Redesigning a nanobody against an ATP synthase epsilon chain

The starting design is a nanobody that sits against the beta strands of the ATP synthase epsilon chain from the Patescibacteria group. All structures and binding changes here are computed, not measured.

Target sequence: MSNKLSLDVISQEQQLLSQEVDMVLVPSMTGQIGILPGHISLFASLEAGELILTSGTRNEVFAITGGFLDVNQNQVTVLADSAIRAEDIDINKVEEAKKRAQEAMKDKSSEKDFKLAEADLRKAILELKVAKRRRHSTLAF

Starting nanobody: QVQLQESGGGLVQAGGSLRLSCAVSGIIFSESTMYWYRQAPGKQRELVAIILRLGITSYADSAKGRFTISRDNTKNTVYLQMDNLKPEDTAVYYCNARYRGQHYWGQGTQVTVSS

This is the structural model for those sequences.
């Protein structure tokens, strides 16, 4: 009997992780979903937010921009549209990316370029929120 | 017991196409997540494409727009259609099934793209 989830987190930008974990928290369209060993089968769309996994006393946090969750028989797969570990977020670089995206949205050269810039802006805002929330957390020692 | 058999590899000119197949036995295929990986000589194995139980797919950046993963649960088979092949796609391609938390690997099939 397994007390662990087998978790794969996969992103278009990088294959991030494959490991056994105790719990996964994901941002769904209807709220945060917690997955523990023995969870029933589930397939859900993911919203932008934090993906949190727990292994022992450690938590690992990722900023994800959306995607899909597949849970079956303690196997958990997160297909993220974009994902980055919270501790890997370079706040200064993301602030610069935010500014570039805001400036690109002022330039109405095409609808496609505007939508790309809008997506970049949403990603930057999410990453800043996640990175700044982690700095104010007292959970990490 | 669990067997994954890749086929469809070979030599092809740049710009050409190949379709890889992987027949799977020994698991309930419809409950599996299927992966294609590749490994060029001297390099780490890298993910190419994934298809979930219900058919949602994702691709590595190097594969997007050129490769298509699909599955046929009635034939217990996963496919990788590879179009507009480039010399850098030359590698051994591996089928992988993830079933009940375990990964099962095929033997690999060689794809060689000549310039």

Numbering is sequential along each chain rather than by an antibody scheme. In the binder's CDR2 loop, I50, L52, L54, I56 and S58 cover a largely hydrophobic patch of target F43, F68, T77 and L79, while R53 forms a salt bridge with target D70. In CDR1, Y35 reaches target D8 and I10. In CDR3, R98 pairs with target D8, and the backbone at R100 and G101 hydrogen-bonds to target Q75.

Each design is compared with the baseline, the best design so far. All substitutions are in the binder.

Problem: What does L to N at position 52 do to the interaction?

Solution: It is predicted to loosen it greatly. L52 rests on target T77 and L79, and with asparagine no reliable complex emerges. A polar amide probably suits this patch poorly.

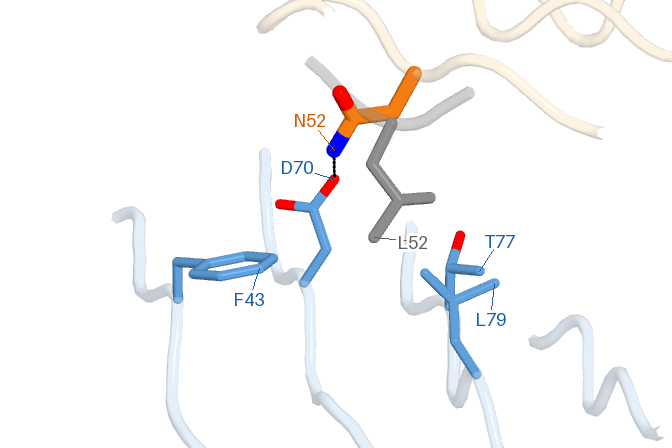
L to N at position 52, with the old side chain gray, the new one orange, and target F43, D70, T77 and L79 blue. These views use one predicted model apiece and draw its polar contacts as dashes; the description keeps to bonds found in a majority of the models.

Problem: Is I to L at position 50 with L to Y at position 52 enhancing, neutral or detrimental?

Solution: Strongly detrimental to predicted affinity. Both original residues touch target L79, and the variant cannot be placed with confidence. Tyrosine may be too bulky, though either substitution could be responsible.

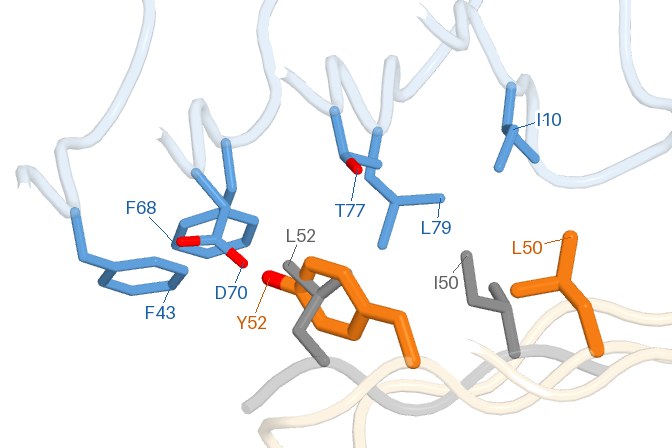
I to L at position 50 and L to Y at position 52, near target I10, T77 and L79.

Problem: Does R to K at position 98 with R to E at position 100 raise, lower or preserve binding?

Solution: It lowers predicted binding. K98 keeps the bonds to target S6 and D8 but loses Q75, V76 and T77, while E100 retains the backbone bond to target Q75. Lysine's lack of arginine's broad hydrogen-bonding head is a plausible cause, though the charge reversal at 100 may contribute.

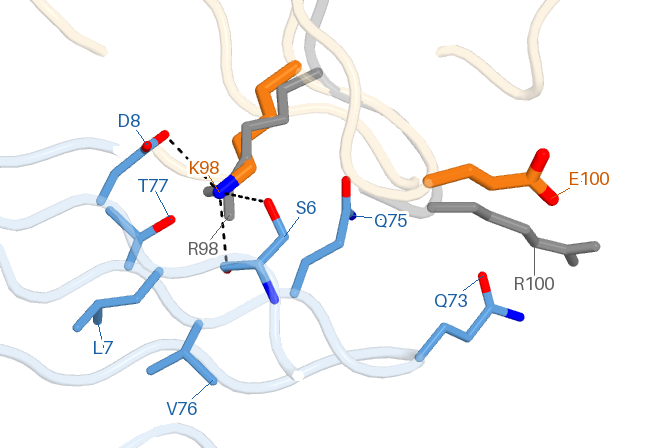
R to K at position 98 and R to E at position 100, near target S6, D8, Q75 and T77.

Problem: How does binding shift, if at all, with Y to I at position 35?

Solution: Modelled binding hardly shifts, and the baseline stays. Isoleucine gives up tyrosine's hydrogen bond to target D8 and its contact with I10. Binder I50 now meets target I10, perhaps compensating.

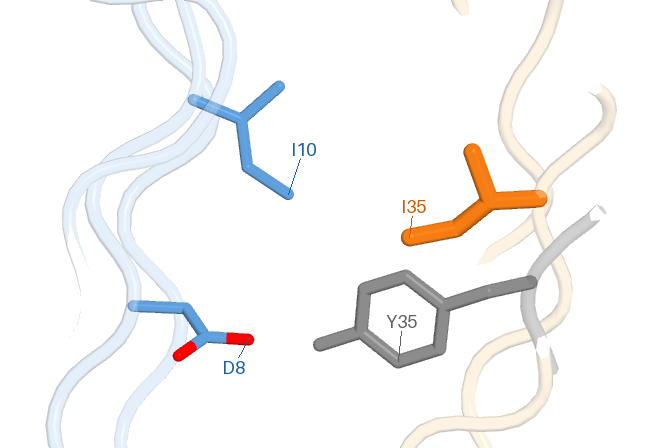
Y to I at position 35, near target D8 and I10.

Problem: What happens to the interaction with I to L at position 56 and S to V at position 58?

Solution: The predicted interaction loosens sharply. I56 lies against target F43 and F68, and S58 against target L79, but the variant finds no convincing fit. The contacts do not explain so large a loss.

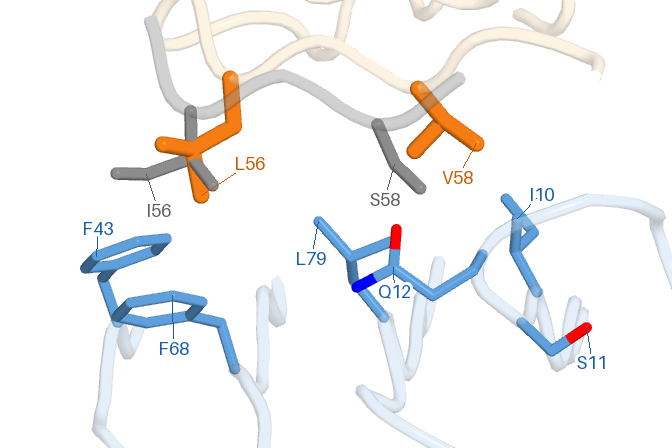
I to L at position 56 and S to V at position 58, near target F43, F68 and L79.

Problem: How would you classify L to N at position 52 with I to F at position 56?

Solution: As strongly detrimental in the prediction. The old contacts with target T77, L79, F43 and F68 give way to an uncertain placement. N52 already does this alone, so we learn little about phenylalanine.

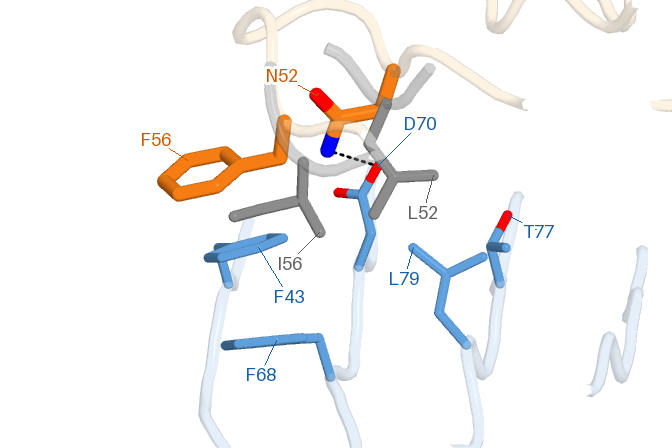
L to N at position 52 and I to F at position 56, near target F43, F68, T77 and L79.

Problem: Is binding raised, lowered or preserved by L to A at position 54 with I to R at position 56?

Solution: Predicted binding is preserved, and neither substitution is kept. A54 still touches target F43, and R56 target F43 and F68. These rings apparently tolerate quite different neighbours.

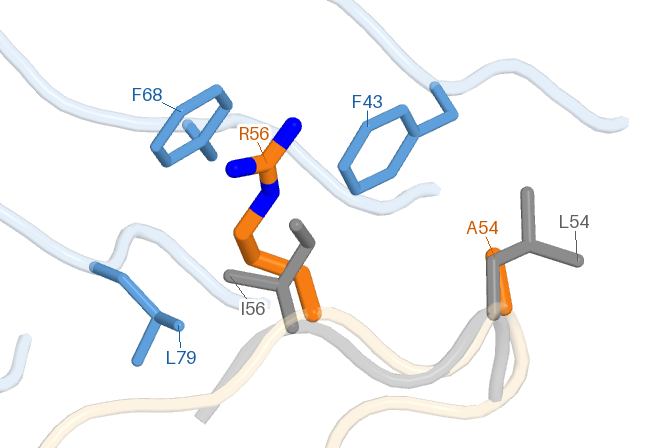
L to A at position 54 and I to R at position 56, near target F43 and F68.

Problem: Which way, if any, does I to T at position 56 move binding?

Solution: Predicted binding moves upward, and T56 joins the baseline. Threonine is branched like isoleucine but smaller and more polar. It touches the same target F43 and F68, so the contacts leave the gain unexplained.

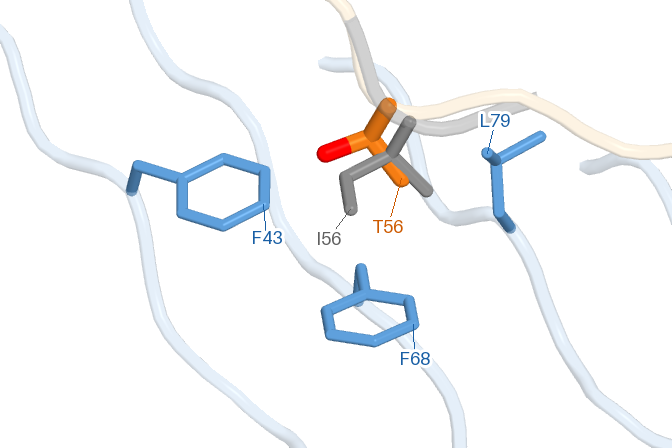
I to T at position 56, near target F43, F68 and L79.

Problem: What does R to S at position 98 do to the interaction?

Solution: It loosens the modelled interaction. Arginine's salt bridge to target D8 and bonds to S6, V76 and T77 shrink to hydrogen bonding with D8 alone, and binder Y35 loses its own bond to that aspartate. Uncharged serine seems too short to span this network.

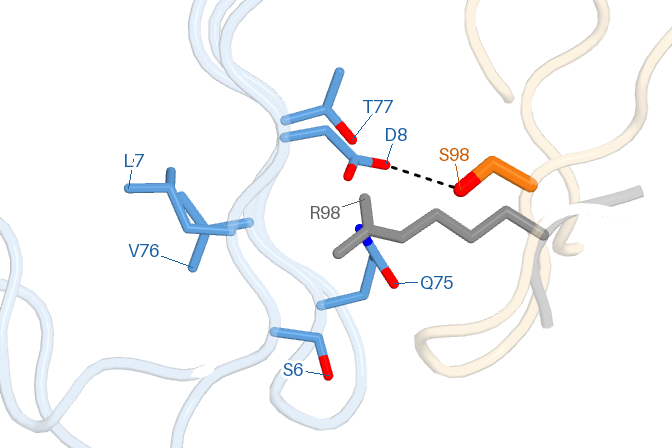
R to S at position 98, near target S6, D8, V76 and T77.

Problem: Is S to N at position 58 with H to R at position 103 enhancing, neutral or detrimental?

Solution: Enhancing for predicted affinity, and both are carried forward. N58 stays on target L79 and adds a hydrogen bond to the target's S11 backbone. R103 replaces histidine's hydrogen bond to target D8 with a salt bridge and also bonds to target S18. Either longer reach could supply the gain.

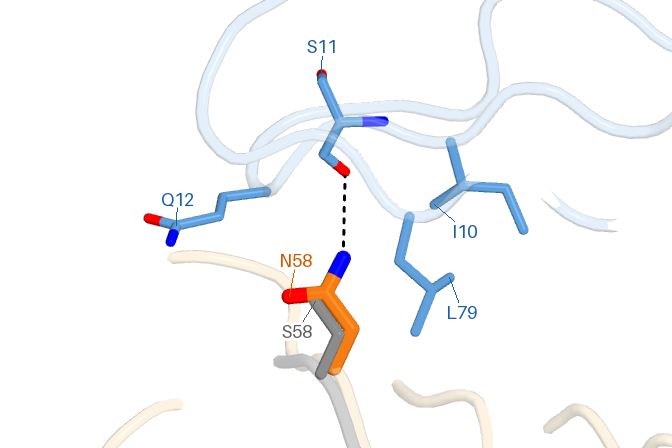
S to N at position 58, near target S11 and L79.

Problem: Does T to V at position 33 with R to K at position 103 raise, lower or preserve binding?

Solution: It preserves computed binding, leaving the baseline unchanged. Without a hydroxyl, V33 loses the hydrogen bond to target Q75 and only grazes the surface. K103, still positive, keeps the links to target D8 and S18.

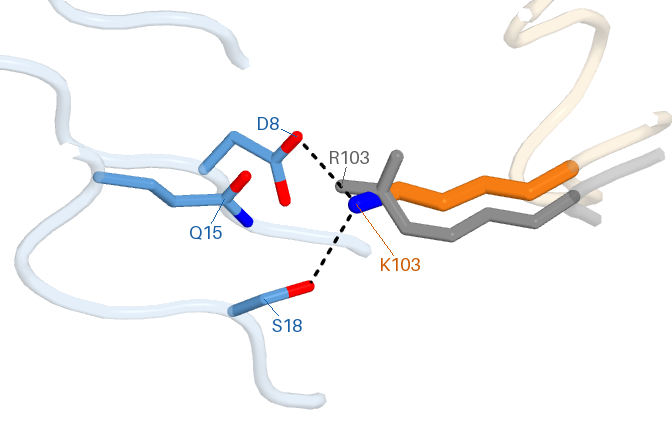
R to K at position 103, near target D8, Q15 and S18.

Problem: How does binding respond to I to V at position 50 with Y to R at position 99?

Solution: It is predicted to rise, and both enter the baseline. The smaller V50 keeps target I10 but leaves L79, and R99 retains the backbone bond to target Q75. Binder Y37 trades a hydrogen bond to target Q15 for packing against L16. The interface may settle better, but neither substitution can be credited alone.

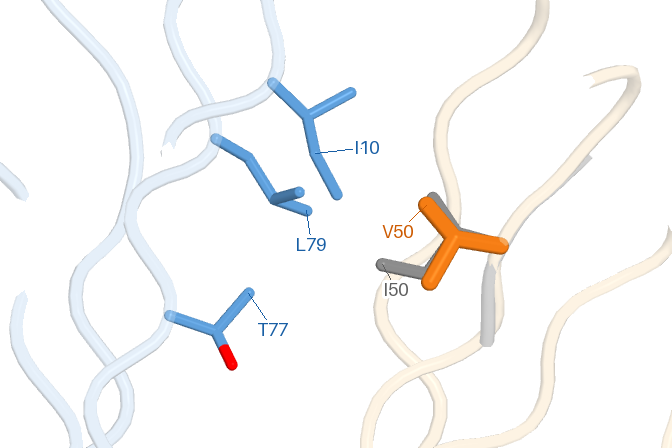
I to V at position 50, near target I10, T77 and L79.

Problem: What do L to G at position 52 and R to Y at position 53 do to the interaction?

Solution: They are predicted to loosen it severely, leaving no dependable arrangement. Glycine removes the side chain that covers target T77 and L79, and tyrosine removes the charge that pairs with target D70. Both losses could matter.

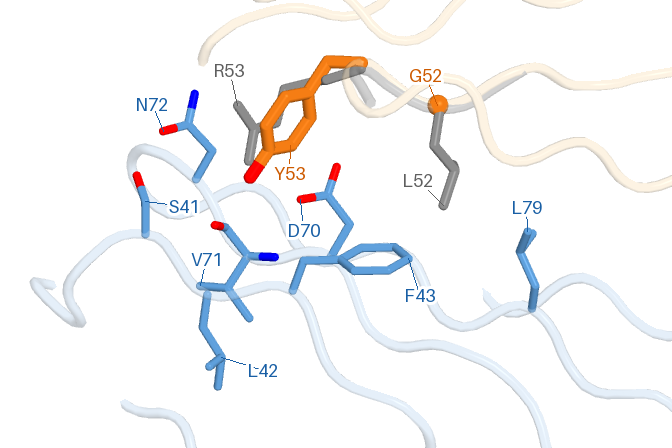
L to G at position 52 and R to Y at position 53, overlaid on the baseline complex near target D70, N72 and L79.

Problem: How would you classify R to Q at position 53?

Solution: As detrimental to predicted affinity. Glutamine hydrogen-bonds to target N72 but forfeits the D70 salt bridge, and binder L54 slips off target F43. A neutral hydrogen bond seems a poor replacement for the charge pair.

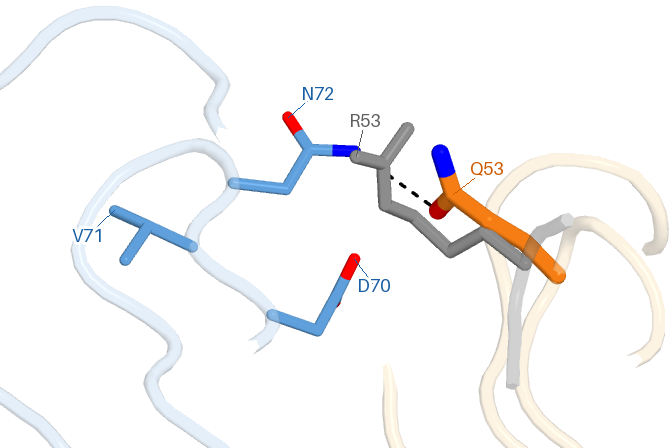
R to Q at position 53, near target D70, V71 and N72.

Problem: Is binding raised, lowered or preserved by R to N at position 53 with R to Q at position 100?

Solution: Modelled binding is lowered. N53 merely brushes target D70 and N72, whereas Q100 keeps arginine's contacts with target Q73 and Q75. The missing salt bridge is again the likelier cause.

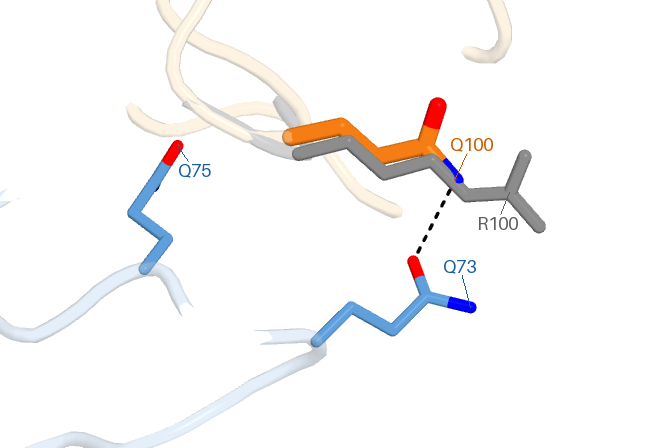
R to Q at position 100, near target Q73 and Q75.

Problem: How does binding shift, if at all, with T to G at position 56 and R to S at position 103?

Solution: Predicted binding falls steeply, and the binder's placement becomes uncertain. Glycine has no side chain to lay on target F43 and F68, and serine cannot form a salt bridge with target D8. Their effects cannot be separated.

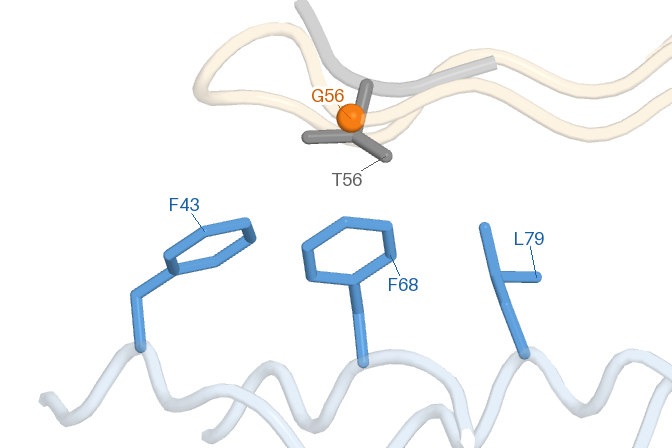
T to G at position 56, near target F43, F68 and L79.

Problem: What does V to N at position 50 do to the interaction?

Solution: It greatly loosens the predicted interaction. Valine sits against target I10, while asparagine yields no trustworthy complex, probably because burying an amide beside a hydrocarbon side chain is costly.

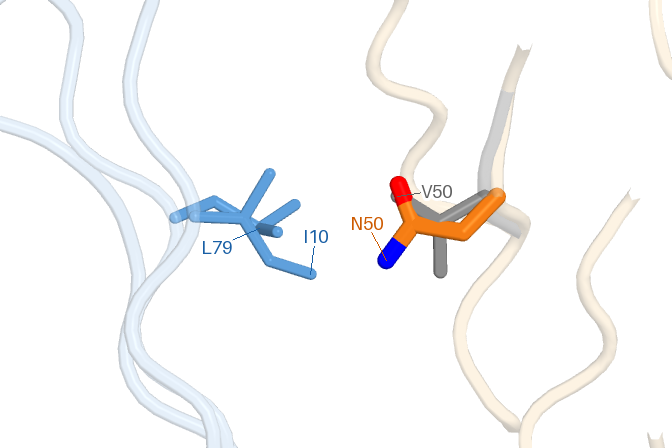
V to N at position 50, overlaid on the baseline complex near target I10 and L79.

The best design carries V50, T56, N58, R99 and R103. Its interface is modelled with confidence, and it is predicted to bind far better than the starting nanobody.

Final nanobody: QVQLQESGGGLVQAGGSLRLSCAVSGIIFSESTMYWYRQAPGKQRELVAVILRLGTTNYADSAKGRFTISRDNTKNTVYLQMDNLKPEDTAVYYCNARRRGQRYWGQGTQVTVSS

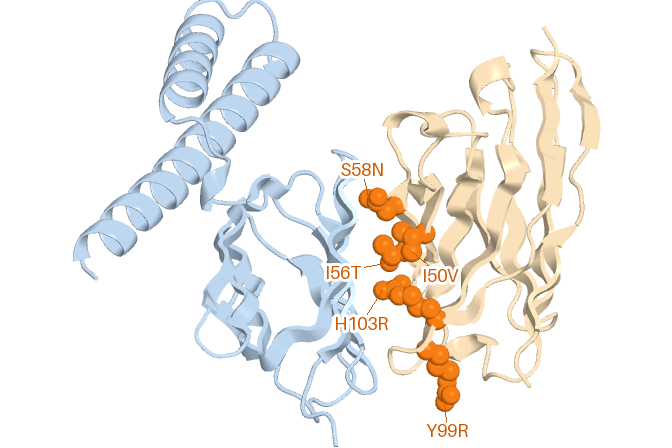
The whole final complex, with the target pale blue, the binder pale orange and the side chains that differ from the start as orange spheres.

Against this target, the predictions favor a hydrophobic centre flanked by positive charges. The centre calls for aliphatic side chains, with binder V50 on target I10 and binder L52 on target T77 and L79. Nearby, threonine at 56 suits target F43 and F68, and asparagine at 58 fits against target L79.

On the flanks, they favor arginine at 53 for target D70, arginine at 98 for target D8 and its neighbours, and arginine or lysine at 103 for target D8 and S18. Binder positions 99 to 101 hold target Q75 through their backbone, which may leave their side chains freer. The things to avoid are asparagine at 50 or 52, a neutral residue at 53 and a shorter side chain at 98. Glycine at 52 or 56, tyrosine at 52, serine at 103, and leucine at 56 with valine at 58 also look risky, though that evidence comes only from paired substitutions.